# Nanobody swaps against a HIT family protein

Target, a HIT family protein from Alphaproteobacteria: MTDTAQFTLHPRLAADCEVVMDLPISRLLLIRDARYPWIILVPRHPHLKELHQLNESDYRELAGEIKIASQLMAELFKADKVNVGALGNLVPQLHIHVIARNIGDAAWPGPVWGQGEAEAYDAGELEKRSQRIRDAFTKIYSTS

Starting nanobody, numbered sequentially along the chain: EVQLVESGGGLVQAGGSLRLSCVASGIIDDSDAMAWYRQPPGNERDWVATIYFKYINYADSVKGRFTVSRDNAKNTLYLQMNSLEPEDTATYYCWDLDDDIWGQGTLVTVSS

Computed backbone of the complex, before any changes:
Amino acid sequence: MTDTAQFTLHPRLAADCEVVMDLPISRLLLIRDARYPWIILVPRHPHLKELHQLNESDYRELAGEIKIASQLMAELFKADKVNVGALGNLVPQLHIHVIARNIGDAAWPGPVWGQGEAEAYDAGELEKRSQRIRDAFTKIYSTS
Amino acid sequence: EVQLVESGGGLVQAGGSLRLSCVASGIIDDSDAMAWYRQPPGNERDWVATIYFKYINYADSVKGRFTVSRDNAKNTLYLQMNSLEPEDTATYYCWDLDDDIWGQGTLVTVSS
Repeated sequence: MTDTAQFTLHPRLAADCEVVMDLPISRLLLIRDARYPWIILVPRHPHLKELHQLNESDYRELAGEIKIASQLMAELFKADKVNVGALGNLVPQLHIHVIARNIGDAAWPGPVWGQGEAEAYDAGELEKRSQRIRDAFTKIYSTS
Repeated sequence: EVQLVESGGGLVQAGGSLRLSCVASGIIDDSDAMAWYRQPPGNERDWVATIYFKYINYADSVKGRFTVSRDNAKNTLYLQMNSLEPEDTATYYCWDLDDDIWGQGTLVTVSS
């Protein structure tokens, strides 16, 4: 009766991303692509595939996490635009992209999905960006 | 355009208390993440506290001594500072994440 399955991050997300921290609902990830400041929110619900499967309370909390993520990414990276999307055709686990975009970035003005090849971060730069993002979110959402 | 005005700063003896206020010119509510920062003389601006809905967080250096709160009916953010130490001497700034707007600051001086 009670679902005791644990949340497990999909292997493709685990391989492609650095785990930054956990928010109230989501695991916050930073994708390994230096072309864009690109985070992903993965709600920590086992078997969750679609936004409409969340109960109202969790949906509202997730909406708050997306709004805060958009604001922080815009501020941290001086974004001209923030792109938000959920595309689950290849990775069915629900995951929401939040991407800081600047005029003239690699895919501008198009979406980043399916465009070009991921660019590896220079040594130490992934961790530095991860820490900047973590510091910003921690000021709003505490783990304590 | 929202403006923020801090007040309540002043000179206080170590161990004393002050309450700072930050009045917003526009309507604020719980969905606005707001924060206090402080800038000690000759130093960079340091984070002090953030409030967003039920999420309230403090820098380690002020935990247990400072309390952030807000009164949405008055469009006001507060910082209650207790057990003040000389190291708390700084200009205190209010910040609104949504608009990326800072107040002008209010000076707090804690004397030994």

All structures and binding effects here were computed, not measured.

## Trial 1

Following S31D/F53Q, the target was predicted to be bound about as well as by the starting design, which remained the parent. The binder's CDR1 residue 31 kept its hydrogen bond to target K67, a backbone bond that needs no particular side chain. In CDR2, F53 had made no stable contact, and Q53 only grazed target E61.

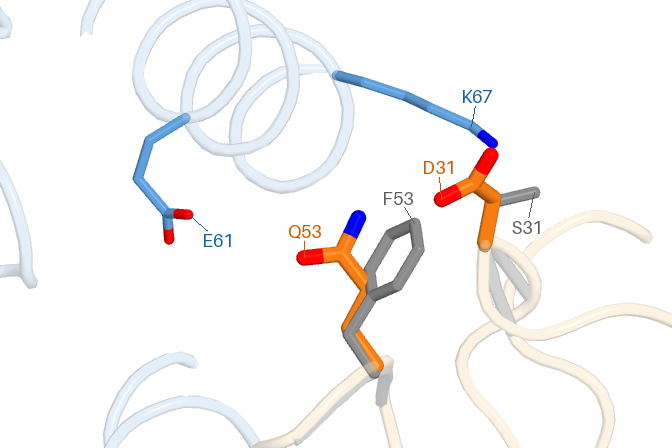
S31D/F53Q near target E61 and K67, with old side chains gray, new ones orange and target residues blue. Only one of the repeated predictions is pictured each time, with dashes for its possible hydrogen bonds; the text follows the consensus of the predictions, so the two can differ.

## Trial 2

S31D/D100R: probably a worse binder, by prediction. The parent's CDR3 residue D100 sat near the like charge of target E75, so arginine might have seemed complementary, but no reliable pose emerged. Since S31D had been tolerated in trial 1, suspicion fell on the long arginine.

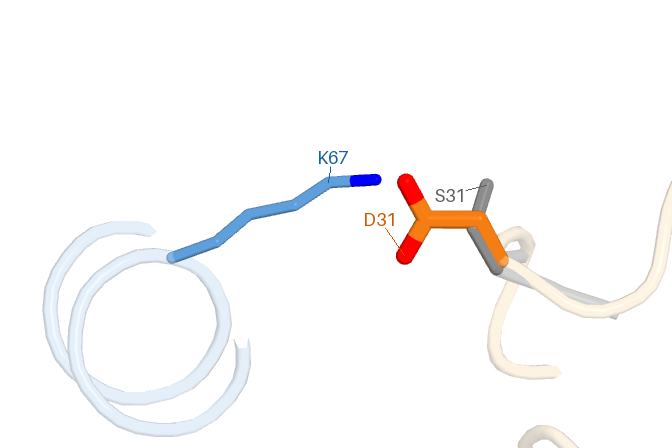
S31D laid onto the parent's pose, beside target K67.

## Trial 3

The S31F/N57D variant's affinity was estimated to be far lower than the parent's, and its placement was uncertain. In CDR2, N57 had hydrogen-bonded to target S142 and the backbone of target I140. Aspartate cannot donate to a backbone carbonyl, a possible cause, though the bulky F31 could also have been responsible.

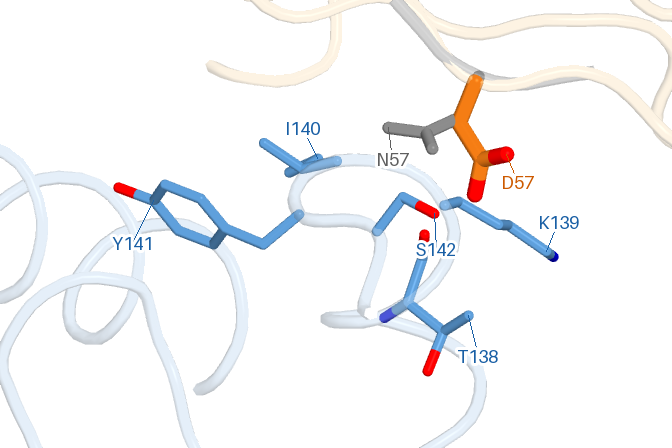
N57D laid onto the parent's pose, with target T138 through S142.

## Trial 4

With Y52W/D98N, the binder's modelled hold was far weaker, without a dependable pose. CDR2's Y52 had packed against target I68, I140 and Y141, while CDR3's D98 had formed a salt bridge with target K67 and a hydrogen bond with target Q71. Tryptophan may have crowded the hydrophobic patch, but the swaps were not separated.

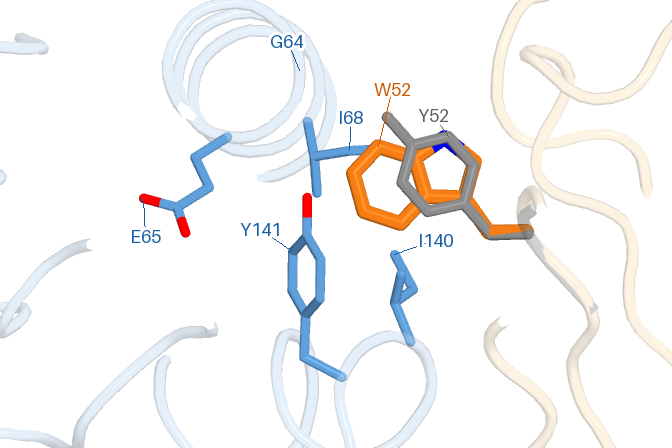
Y52W laid onto the parent's pose, near target I68, I140 and Y141.

## Trial 5

Following L97I, predicted binding was far worse than the parent's, and the binder could not be placed confidently. CDR3's L97 had rested against Q71 and L72 on a target helix. Isoleucine is equally large and hydrophobic but branches nearer the backbone, which suggested that shape mattered here.

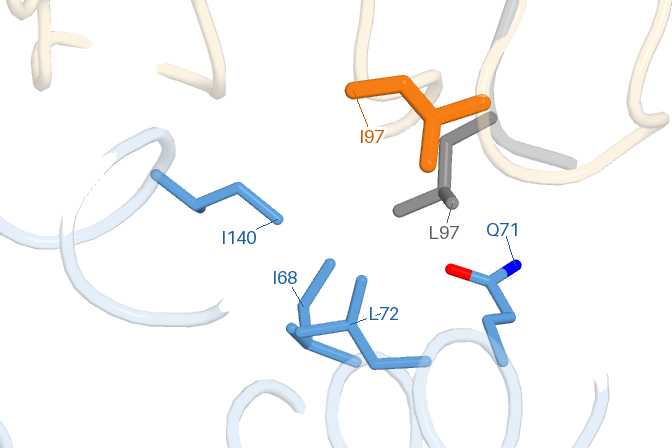
L97I laid onto the parent's pose, with target I68, Q71, L72 and I140.

## Trial 6

A33V/L97F was computed to be a probably neutral change, and the parent stayed. CDR1's A33 had brushed target I68, whereas V33 packed against target I140. The binder's F97 extended leucine's contacts to target I68 and I140, and its backbone hydrogen-bonded to target Q71. However, the binder's S31 lost its bond to target K67, and D98 now bonded to target Q71 through backbone instead of side chain. Gains and losses may have cancelled.

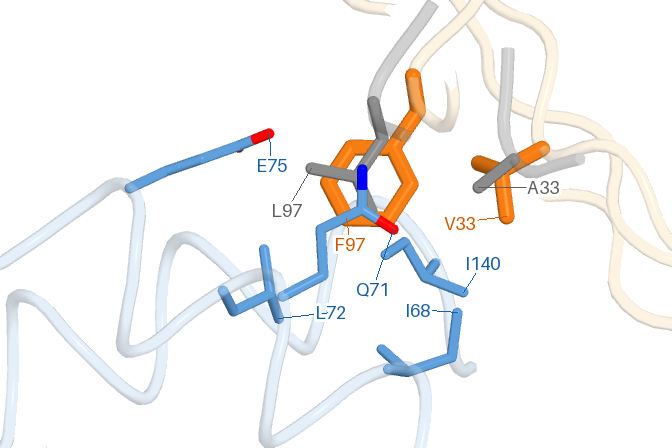
A33V/L97F among target I68, Q71, L72, E75 and I140.

## Trial 7

The Y55I variant's estimated affinity was close to the parent's, and the swap was not kept. CDR2's Y55 had packed against target P24, E61 and Y141 and hydrogen-bonded to E61. I55 instead met target Q71, L72 and I140 in a different pose, so the tie did not show that isoleucine could do tyrosine's job.

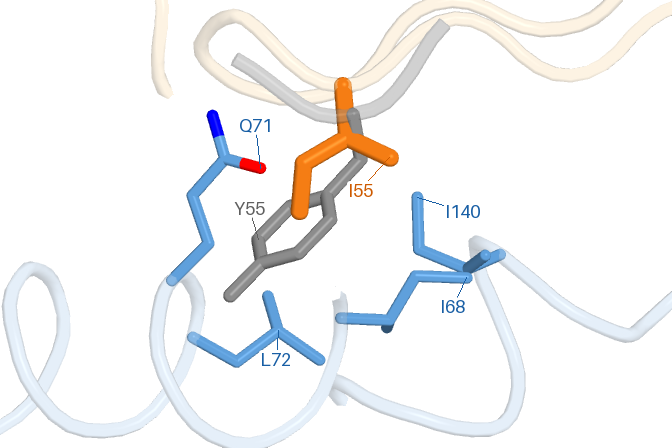
Y55I near target I68, Q71, L72 and I140, with the old binder laid onto the new pose.

## Trial 8

In the Y52F/L97H variant, the predicted hold was far weaker, and no pose was trustworthy. The binder lost the hydroxyl of Y52 and gained a polar ring where L97 had touched target Q71 and L72. Either could have disturbed the packing.

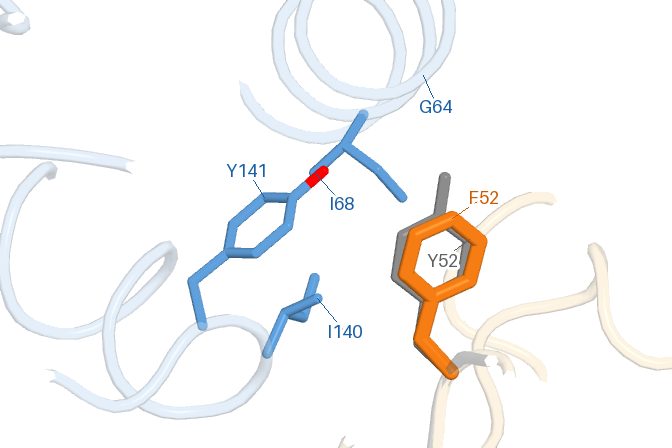
Y52F laid onto the parent's pose, with target G64, I68, I140 and Y141.

## Trial 9

Following S31V/Y52G/Y55R, the target was predicted to be bound far worse, with no settled pose. Beyond the CDR1 change, the binder gave up both tyrosines that had packed against target Y141. Glycine leaves no side chain to cover a hydrophobic patch, a plausible but unisolated cause.

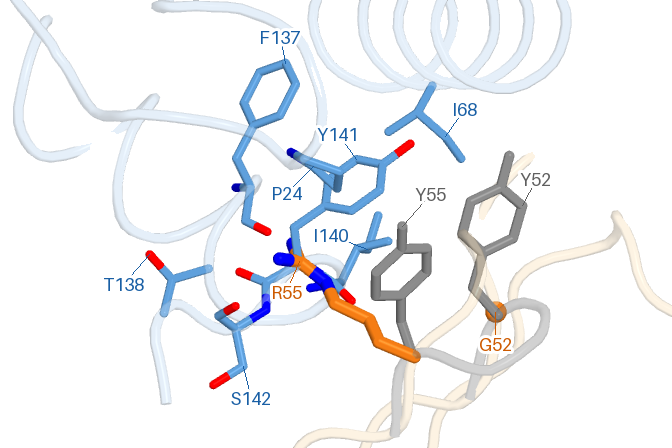
Y52G/Y55R laid onto the parent's pose, near target P24, I68, I140 and Y141.

## Trial 10

T50S/Y55A: probably a far worse binder in the model, with uncertain placement. CDR2's T50 had packed against target K139 and I140 and hydrogen-bonded to the K139 backbone. Serine retained the hydroxyl without the methyl, while alanine removed the ring and hydroxyl of binder Y55. The combined loss of packing may have been too much.

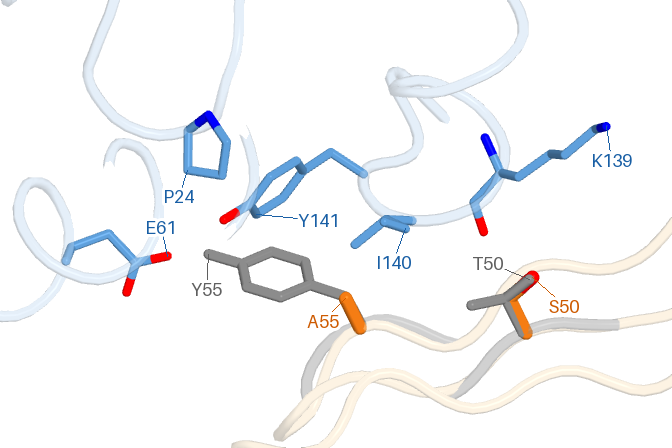
T50S/Y55A laid onto the parent's pose, with target P24, E61, K139, I140 and Y141.

## Trial 11

The S31D/F53R variant's affinity was estimated to be higher, and it became the parent. The binder's D31 kept the backbone bond to target K67, R53 lightly touched target R60, E61 and G64, and CDR3's W95 gained packing against target E75. Only residue 53 differed from trial 1, which pointed to arginine, at least alongside D31. Attraction to target E61 may have helped, though such faint contacts explained little.

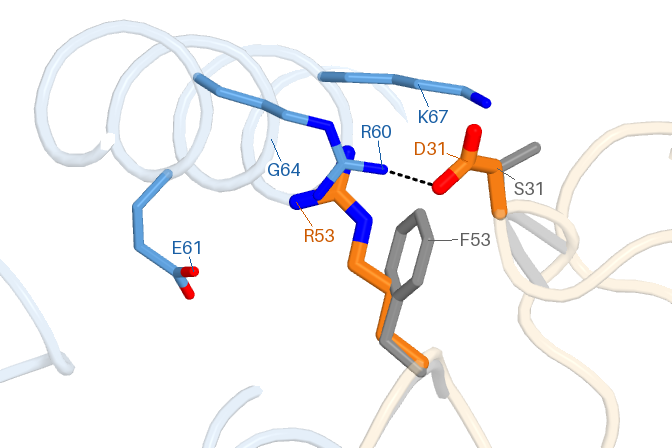
S31D/F53R with target R60, E61, G64 and K67.

## Trial 12

With D100S, the binder's computed hold was stronger, and the swap was carried forward. The binder's D100 had put a negative charge near target E75, whereas S100 hydrogen-bonded to it. Repulsion had apparently given way to attraction. Given the arginine variant in trial 2, a small neutral donor seemed a better fit than a long opposite charge.

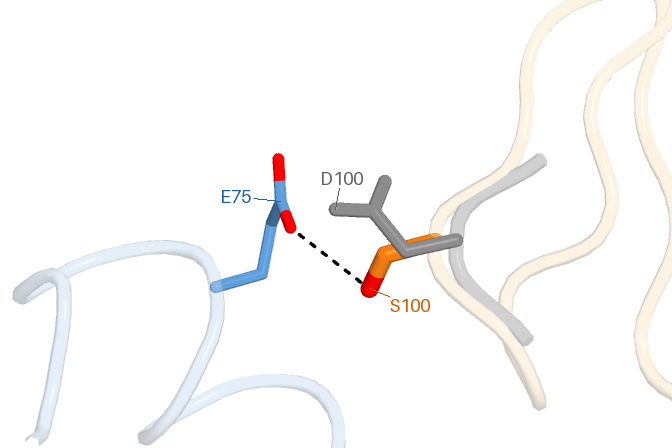
D100S beside target E75.

## Trial 13

Following L97T, the target was predicted to be bound worse than by the parent. The binder's T97 touched and hydrogen-bonded to target Q71 but lost leucine's packing against target L72. A new salt bridge from binder R53 to target E61 did not compensate. Threonine branches near the backbone, like isoleucine, so both shape and lost hydrophobic contact may have counted.

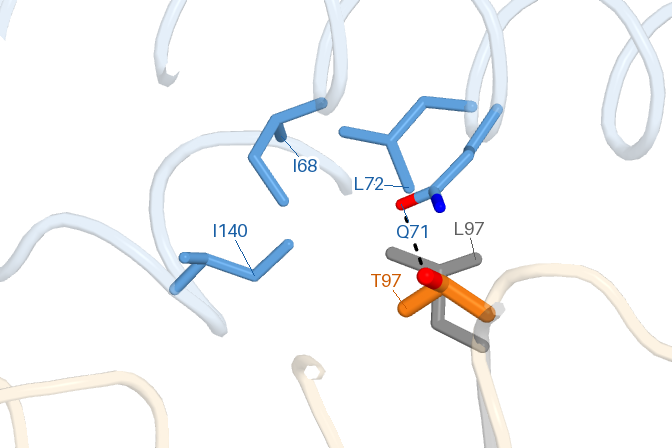
L97T with target I68, Q71, L72 and I140.

## Trial 14

K54R/I56V/D98N was predicted to be a probably better binder and became the parent. In CDR2, K54 had lacked a stable contact, whereas R54 formed a salt bridge with target E61. Residue 56 made no lasting contact in either form. The binder's N98 kept the hydrogen bond to target Q71 but gave up the salt bridge with K67, and binder N57 lost its hydrogen bond to target S142.

The new salt bridge was a plausible contributor, but no swap was isolated. The tolerance of D98N here also cast suspicion on Y52W in trial 4.

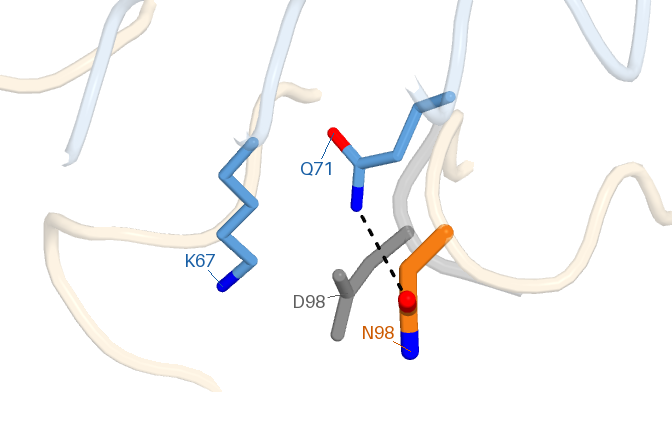
D98N with target K67 and Q71.

## Trial 15

The Y55R variant's affinity was estimated to be lower than the parent's. The binder's R55 packed against target Y141 and hydrogen-bonded to its backbone, but lost tyrosine's contacts with target P24 and E61. Binder R53 replaced R54 in the salt bridge with E61, and binder N57 gained a bond to the target's K139 backbone. In this pose, tyrosine seemed to span the site better.

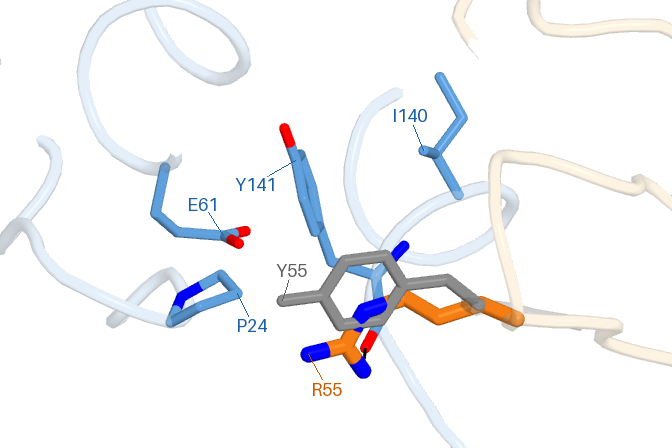
Y55R with target P24, E61, I140 and Y141.

## Trial 16

In the D31E/Y55N/W95V variant, the modelled hold was far weaker, with no credible pose. The parent's D31 had by now formed a salt bridge with target R60, its Y55 lay against target P24, E61 and Y141, and its W95 against target E75. Lengthening the acid and removing both aromatic side chains put all these contacts at risk, so blame could not be assigned.

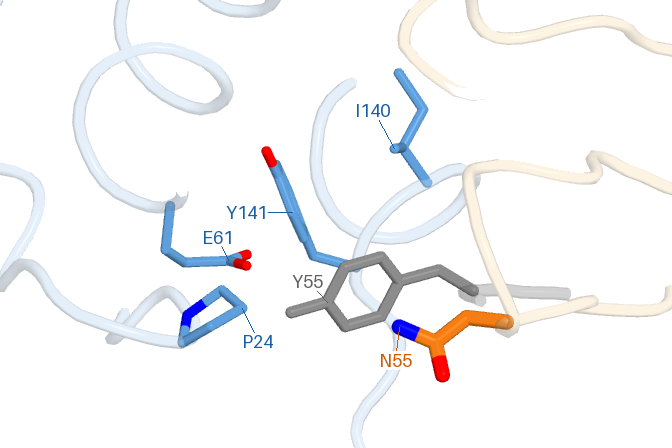
Y55N laid onto the parent's pose, with target P24, E61, I140 and Y141.

## Trial 17

Following Y52I, predicted binding was far worse, and the binder's position was unresolved. This lone swap removed the ring that had packed against target I68, I140 and Y141. Hydrophobicity alone seemed insufficient. The earlier tryptophan, phenylalanine and glycine variants, although each carried other swaps, were consistent with a preference for tyrosine itself.

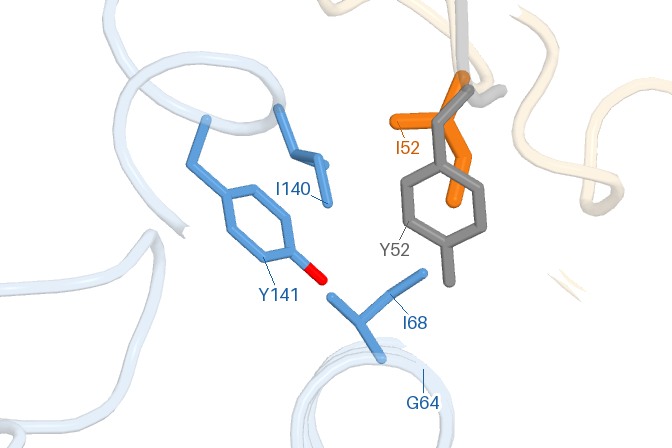
Y52I laid onto the parent's pose, with target G64, I68, I140 and Y141.

## Final design and the target's preferences

The best design came from trial 14 and carried S31D/F53R/K54R/I56V/D98N/D100S. It was predicted to bind far better than the start, with a confidently modelled interface.

Final nanobody: EVQLVESGGGLVQAGGSLRLSCVASGIIDDDDAMAWYRQPPGNERDWVATIYRRYVNYADSVKGRFTVSRDNAKNTLYLQMNSLEPEDTATYYCWDLNDSIWGQGTLVTVSS

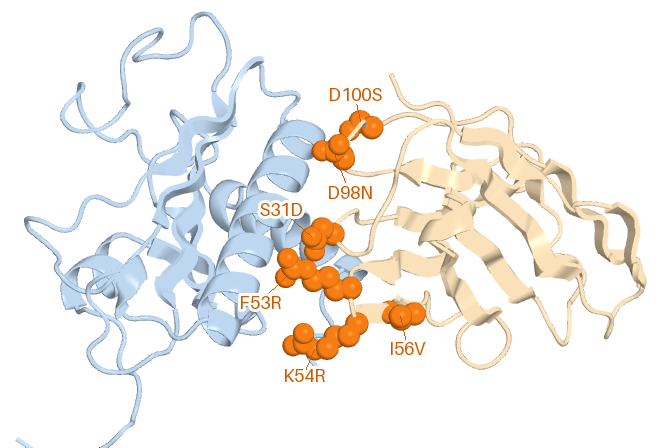
The whole final complex, with the target pale blue, the binder pale orange and side chains that differ from the start as orange spheres.

The predictions favored preserving the binder's packing core: Y52 against target I68, I140 and Y141; Y55 against target P24, E61 and Y141; and L97 against target Q71 and L72. Phenylalanine at 97 was tolerated alongside A33V. The binder's framework W47, with T50 and N57, held the target's K139 to S142 stretch, and W95 rested on target E75, though none of these was tested alone.

Around that core, the predictions favored matched polar groups on the binder. The clearest was a small neutral donor at 100 for target E75. Favored in combination were aspartate at 31 for target R60, arginine at 54 for target E61, asparagine at 98 for target Q71, and arginine at 53, which bonded to the target's R60 backbone despite the nearby like charge.

They argued against an acid or, less certainly, arginine at binder position 100, isoleucine or threonine at 97, and replacing Y52. Replacing Y55 was also disfavored, since every such variant either weakened predicted binding or changed the pose.